# A nanobody interface on the helix-turn-helix domain of NimR

A tryptophan, flanked by a glutamine and an isoleucine from the same helix, marks the site considered here on the AraC/XylS-type domain of the *Escherichia coli* transcriptional regulator NimR. The binder is a nanobody, numbered sequentially along its chain. All structures and outcomes below are computed predictions, and none has been measured.

Target sequence: PKIRTMVEMMAKGPVEWGALGQWAGFFAMSERNLARLIVKETGLSFRQWRQQLQLIMALQGLVKGDTVQKVAHTLGYDSTTAFITMFKKGLGQTPGRYIAR

Starting nanobody: QVQLQESGGGLVQPGGSLRLSCAASGRTFNSLAMGWFRQAPGKGREFVASIIVVVDIADYTDSVKGRFTISRDNAKNTMYLQMNNLKPEDTATYYCARSNLVVNLGKEGEYSHWGQGTQVTVSS

Predicted starting complex, target first:
Amino acid sequence: PKIRTMVEMMAKGPVEWGALGQWAGFFAMSERNLARLIVKETGLSFRQWRQQLQLIMALQGLVKGDTVQKVAHTLGYDSTTAFITMFKKGLGQTPGRYIAR
Amino acid sequence: QVQLQESGGGLVQPGGSLRLSCAASGRTFNSLAMGWFRQAPGKGREFVASIIVVVDIADYTDSVKGRFTISRDNAKNTMYLQMNNLKPEDTATYYCARSNLVVNLGKEGEYSHWGQGTQVTVSS
Repeated sequence: PKIRTMVEMMAKGPVEWGALGQWAGFFAMSERNLARLIVKETGLSFRQWRQQLQLIMALQGLVKGDTVQKVAHTLGYDSTTAFITMFKKGLGQTPGRYIAR
Repeated sequence: QVQLQESGGGLVQPGGSLRLSCAASGRTFNSLAMGWFRQAPGKGREFVASIIVVVDIADYTDSVKGRFTISRDNAKNTMYLQMNNLKPEDTATYYCARSNLVVNLGKEGEYSHWGQGTQVTVSS
């Protein structure tokens, strides 16, 4: 249920997807216990899990027709280039090429 | 934990339609993606379709585009594959699968849990 809640809240907007401590506080858990739960339930570290959620949010924005620049800004990237690098590392192609296919 | 059960397979004539279901139990909302694969006798398991959960972004192998549609009903924890205009080459065992990644969803190695399969046979 906690993992599902993280996904649902992230899908509604990037309100609290930043730090493990914020999520631990939200669930009334220690950071260590939440990190263990995430690994147990997903097989991923918190950082890897957060990256997957960022990719999903990026795809959602791009499919809605948002520009790459707007998506990068919405996810909190300082530059569009940094966002493109993260996206390409995660999905194997640039955002522009991914949506053109 | 996560258990997947396919249903809806059967025998159908060319040009016909079938709707496959993949019922998920346990922590199915922990899945970031789900997919359909198929395996014909003597061949490897090949990608058919995938969907990124929550945002409902779908992808398809070229040979089924325009004929197959993947979808989800979140209230029922069920994924579907609507198969129209079926051809003999679509004959295979169809498997559903889940992943906690959204990368390389066309590759079976990226999926962590699999159903047991449902047979689809398209013949005159």

That tryptophan is the target's W49, and binder L32 in CDR1 rests against it, Q52 and I56. Binder R27 and D59 form salt bridges with target E41 and R101, respectively. Each trial makes its swaps in the current lead, initially the starting nanobody, and is compared with that lead. Swaps always refer to binder residues.

## CDR2 and the neighbouring loops

The first trial is I52→L + L101→F. Binder I52 in CDR2 lies against target I56, while L101 in CDR3 meets target L44 and Q52. The pair appears strongly detrimental to predicted binding. No reliable pose emerges, so altered branching at 52 cannot be separated from added bulk at 101.

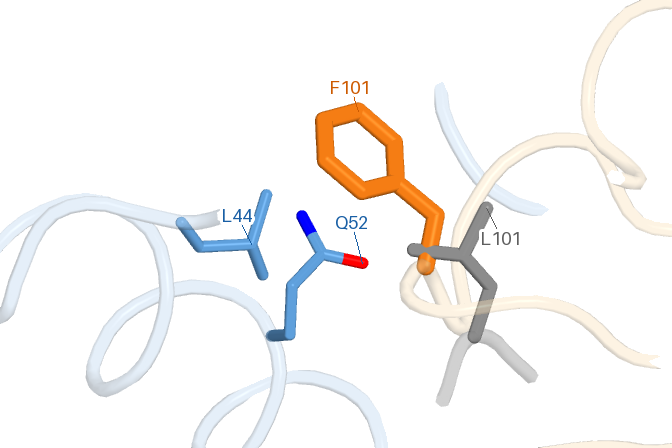
L101→F beside target L44 and Q52, with the old side chain in gray, the new one in orange and the target's residues in blue. Each close-up shows one of several predicted models, with close polar atoms joined by dashes; the description keeps to bonds found in a majority of the models.

V55→F + I57→V alters CDR2, where V55 touches target I56 and Q60, and I57 touches target L59 and V63. Relative to the current lead, the variant is predicted to bind far worse. Its placement is uncertain, but a phenyl ring may be too large for the space valine fills.

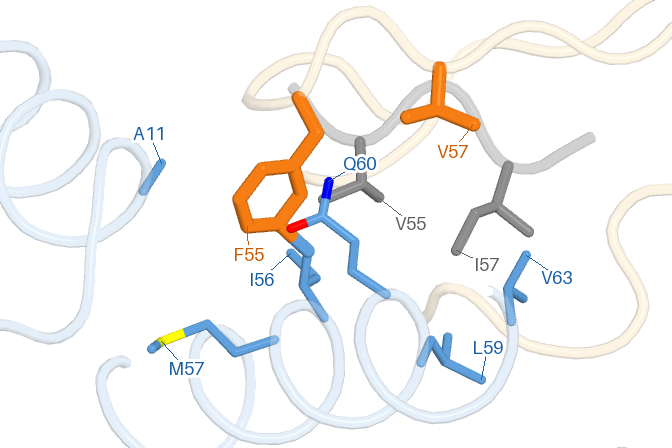
V55→F + I57→V among target A11, I56, L59, Q60 and V63.

F29→R + I57→P replaces a CDR1 ring lying on target R4, along with the same isoleucine beside target L59 and V63. The swaps are predicted to render the binder much less potent. Without a dependable pose, the causes are conjectural: arginine could repel target R4, and proline could distort CDR2.

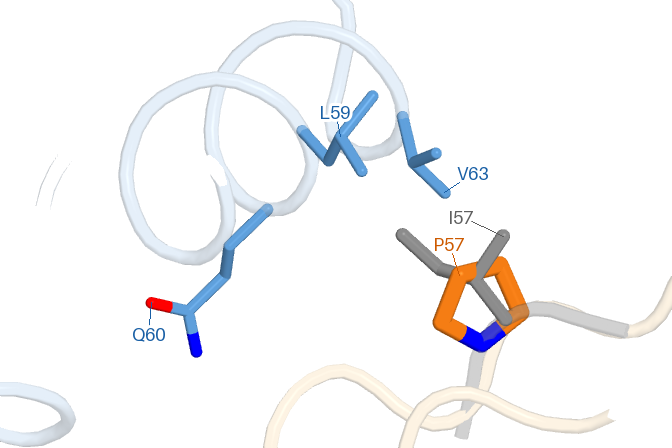
I57→P laid onto the earlier design's pose, near target L59, Q60 and V63.

In V54→T + I57→T + L101→Y, the outgoing side chains contact target V7, L59 and V63, and L44 and Q52, respectively. The modelled interface weakens greatly. No convincing complex forms, perhaps because hydroxyl groups enter largely nonpolar contacts. The starting design remains the lead.

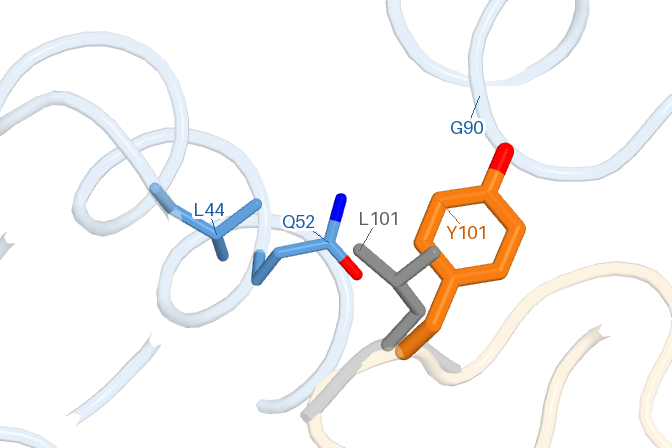
L101→Y superimposed on the earlier design's pose, with target L44, Q52 and G90.

## CDR3 and the target's C-terminal region

V103→T + N104→G changes a CDR3 valine that rests on target G90 and an asparagine with no consistent partner. The pair appears beneficial to predicted binding and becomes the current lead. T103 keeps the contact with target G90, which G104 just grazes. In CDR2, V54 gains target I56, while V55 shifts from target I56 to L59. Threonine preserves valine's shape, and glycine may let the loop settle, though neither swap is tested alone.

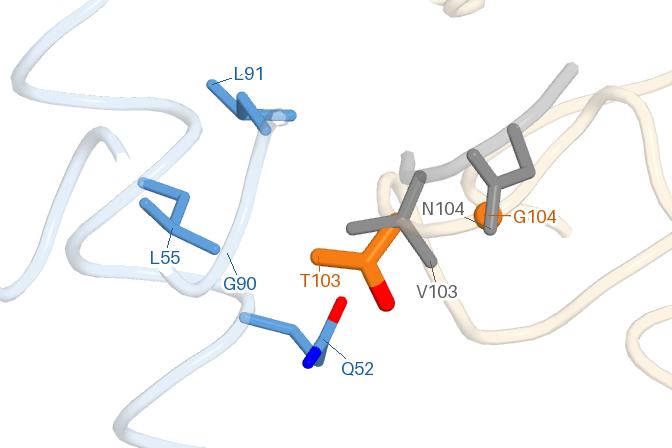
V103→T + N104→G beside target Q52, L55, G90 and L91.

V53→L + I57→V + A58→T follows in CDR2. V53 has no steady contact, I57 now reaches target L59, V63 and Y98, and A58 only brushes target R101. This variant is predicted to bind better than the current lead, and all three swaps are carried forward. L53 still lacks a partner, V57 retains only target Y98, and T58 makes a backbone hydrogen bond to target R101, a plausible source of the gain. Valine at 57 is evidently acceptable here, which casts suspicion on V55→F in the earlier pairing.

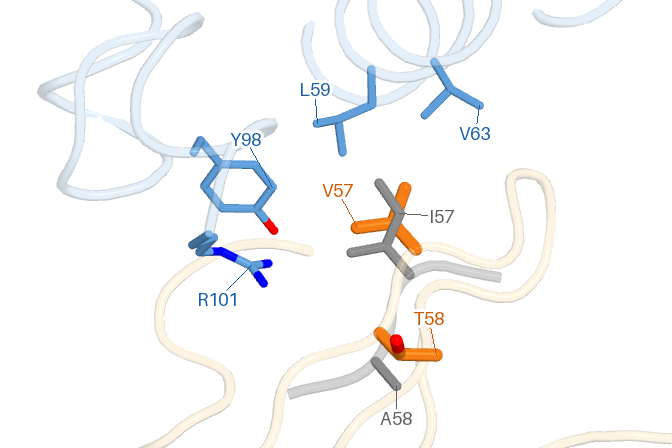
I57→V + A58→T with target L59, V63, Y98 and R101.

S31→H + L101→D replaces a serine at the fringe of target R4 and the leucine against target L44 and Q52. The binder is predicted to be about as potent as before, and the lead is unchanged. H31 remains peripheral, while D101 hydrogen-bonds to target Q52. Nearby contacts rearrange, with binder L32 gaining target L53 and V102 losing target I56. The new polar bond may offset the lost leucine packing.

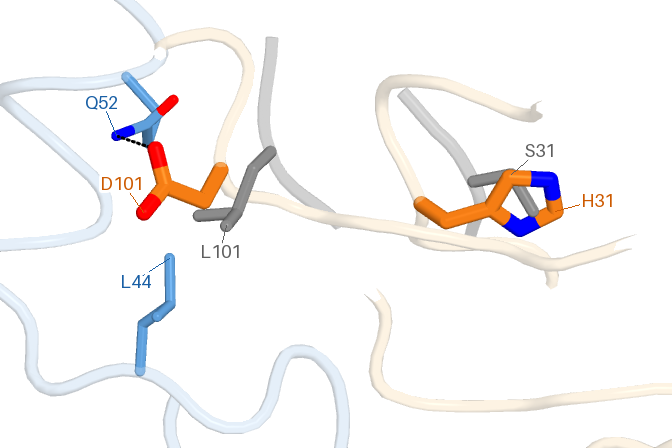
L101→D + S31→H, with target L44 and Q52 drawn.

V54→S + L101→F + V102→G involves V54, on target V7 and I56, and L101, on target L44 and Q52. It also alters V102, which lies against target L55 and I56 and hydrogen-bonds through its backbone to target Q52. In the model, the interface is severely weakened. No trustworthy pose results, possibly because both valines give up their nonpolar cover of target I56.

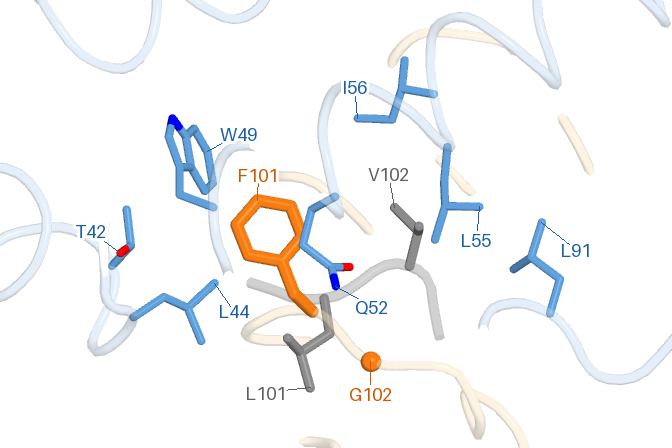
L101→F + V102→G laid onto the earlier design's pose, among target L44, W49, Q52, L55 and I56.

## The central helix and its margins

F29→W + I52→M enlarges a ring now barely in reach of target R4 and replaces an isoleucine skimming target L59 and Y98. The pair appears highly detrimental to predicted binding. Yet W29 packs against target I3 and R4, and M52 against target L59, while the hydrogen bond from binder N30 moves to the backbone of target E41. These contacts do not explain the loss.

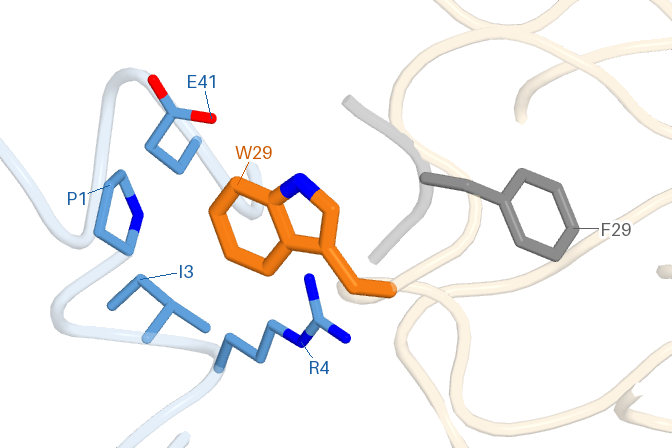
F29→W near target P1, I3, R4 and E41.

L32→M + T58→S + T103→L changes the leucine on target W49, Q52 and I56, along with the threonines at target R101 and G90. Against the current lead, it is expected to bind far worse. The pose is unresolved; flexible methionine may fit the central patch poorly, or leucine may crowd target G90.

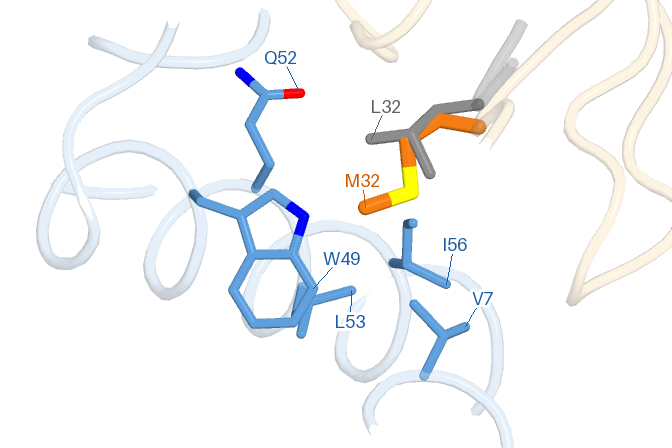
L32→M among target V7, W49, Q52, L53 and I56.

T58→Q + V102→Y replaces the residues that make backbone hydrogen bonds to target R101 and Q52, the valine also touching target L55 and I56. The swaps are expected to leave the binder far less potent. No credible pose is found, but a tyrosine crowded against the helix could displace CDR3.

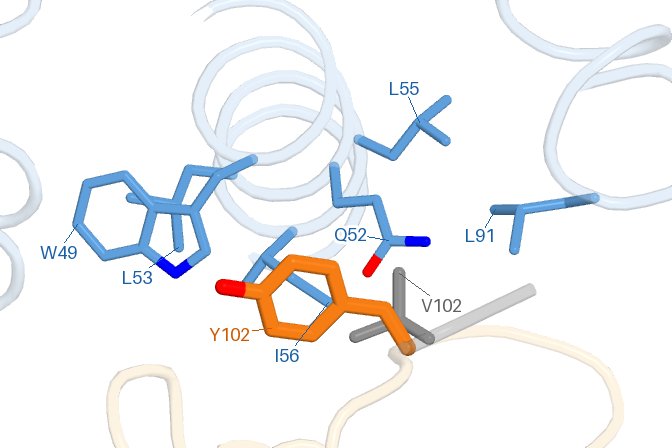
V102→Y beside target W49, Q52, L55, I56 and L91.

## CDR1 and the flanks of the site

N30→S + S112→L shortens a CDR1 asparagine that touches target I3 and hydrogen-bonds to target E41, and replaces a CDR3 serine without a steady contact. The modelled interface strengthens, making this the current lead. S30 bonds to the backbone of target E41 and meets target T42. Binder F29 gains packing against target P1, R4 and E41, although V54 loses target V7. The smaller serine may let CDR1 sit closer; L112 finds no regular partner, but an indirect effect remains possible.

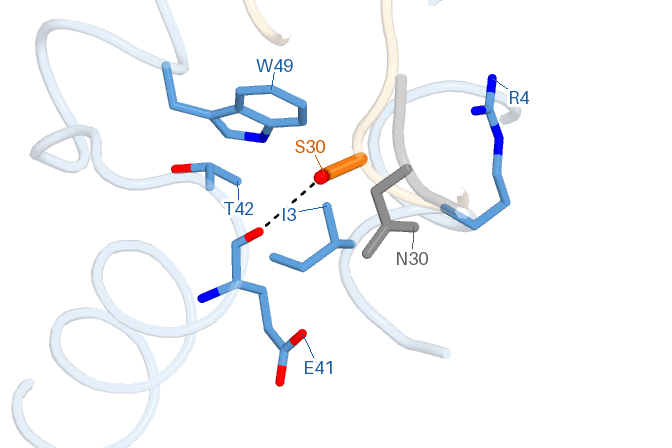
N30→S with target I3, R4, E41, T42 and W49.

F29→K + T103→Y replaces the ring now nestled among target P1, I3, R4 and E41, and the threonine on target G90. The pair appears very damaging to predicted binding. K29 makes only glancing contact with target P1 and R4, whereas Y103 spreads across target Q52, G90 and L91. Lost aromatic packing and a positive charge near target R4 may outweigh anything tyrosine adds.

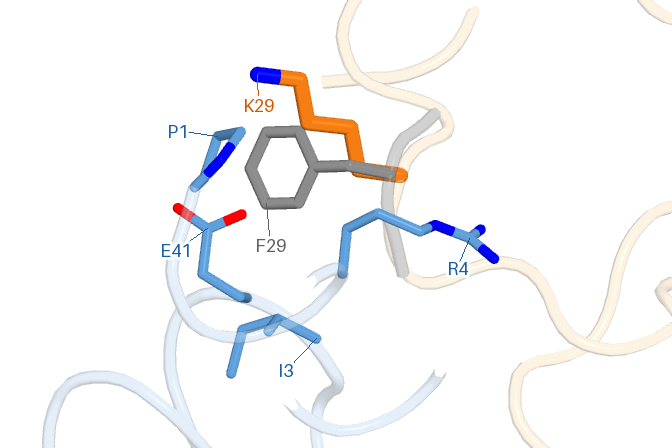
F29→K near target P1, I3, R4 and E41.

S30→N + L101→Y restores asparagine where serine meets target E41 and T42, and puts a ring in place of the leucine on target L44 and Q52. The variant is predicted to bind worse than the current lead. Y101 keeps leucine's partners, but N30 scarcely reaches target E41, and binder F29 loses target P1 and E41. This reversal supports the idea that serine helps seat CDR1, although tyrosine may share the blame.

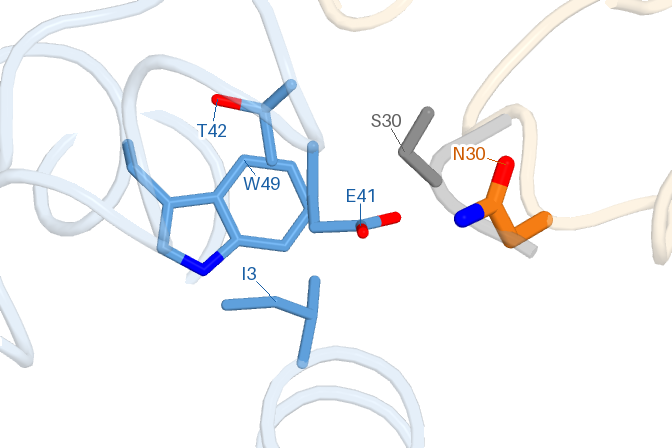
S30→N beside target I3, E41, T42 and W49.

S30→K + V55→I lengthens both the serine at target E41 and T42 and the valine on target L59 and Q60. Predicted potency falls sharply. K30 lies against target E41 without a salt bridge or serine's hydrogen bond. I55 adds target I56, and V54 regains target V7, but T58 loses its bond to target R101. The extra packing seemingly cannot repay the lost hydrogen bonds.

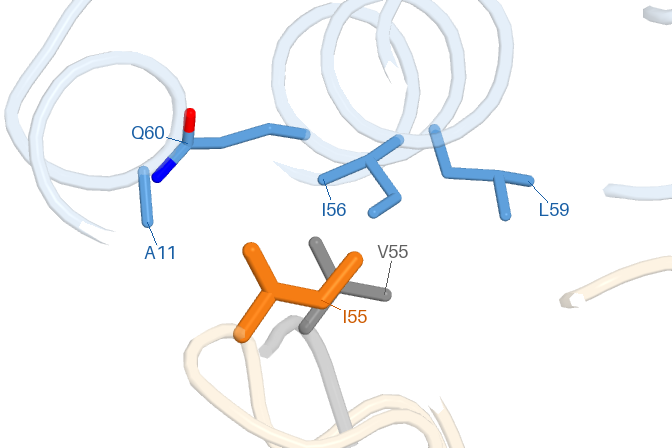
V55→I among target A11, I56, L59 and Q60.

I52→L + D59→E + L101→H alters an isoleucine loosely adjoining target I56, L59 and Y98, the aspartate paired with target R101, and the leucine on target L44 and Q52. The computed interface is much weaker. L52 only grazes target L59, and V54 trades target A11 for V7. However, E59 keeps the salt bridge and adds a hydrogen bond to target Y98, and H101 retains leucine's partners. The contacts offer no clear cause.

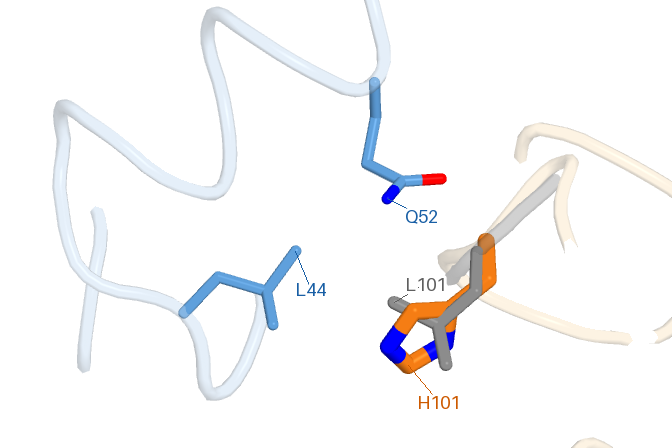
L101→H beside target L44 and Q52.

## What the target asks of a binder

The best design overall carries N30→S + V53→L + I57→V + A58→T + V103→T + N104→G + S112→L. It is predicted to bind far better than the starting nanobody, with a confidently modelled interface.

Final nanobody: QVQLQESGGGLVQPGGSLRLSCAASGRTFSSLAMGWFRQAPGKGREFVASIILVVDVTDYTDSVKGRFTISRDNAKNTMYLQMNNLKPEDTATYYCARSNLVTGLGKEGEYLHWGQGTQVTVSS

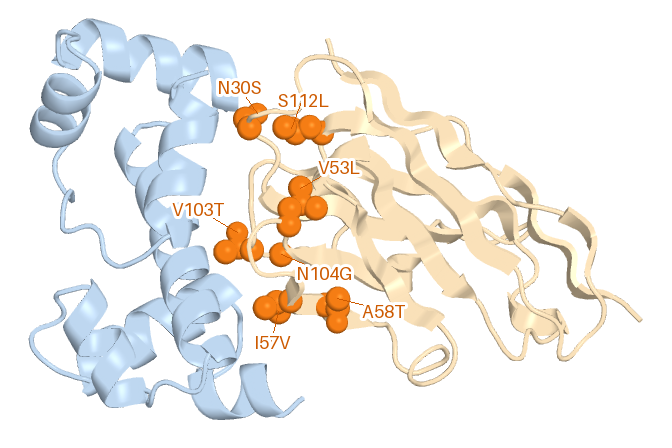
The whole final complex, with the target in pale blue, the binder in pale orange and side chains that differ from the start as orange spheres.

The predictions favor compact aliphatic side chains along the target's central helix: binder L32 against W49, Q52 and I56, V102 against L55 and I56, and V54 and V55 along the stretch from I56 to Q60. Binder position 101, facing target Q52, suits leucine and appears to tolerate aspartate.

At one flank, they favor binder F29 beside target R4, with a small S30 bonding to the backbone of target E41 and R27 pairing with its charge. At the other, binder V57 covers target Y98, while T58 and the acidic D59 hold target R101. In CDR3, binder N100 bonds to the backbone of target T42, and a small T103, followed by glycine, suits target G90.

Because swaps always come in groups, the cautions are provisional. The predictions disfavor positive charge at binder position 29, longer side chains at 30, replacement of I52, added bulk at 55, 102 or 103, and rings at 101. Additional contacts alone are a poor guide to predicted binding on this surface.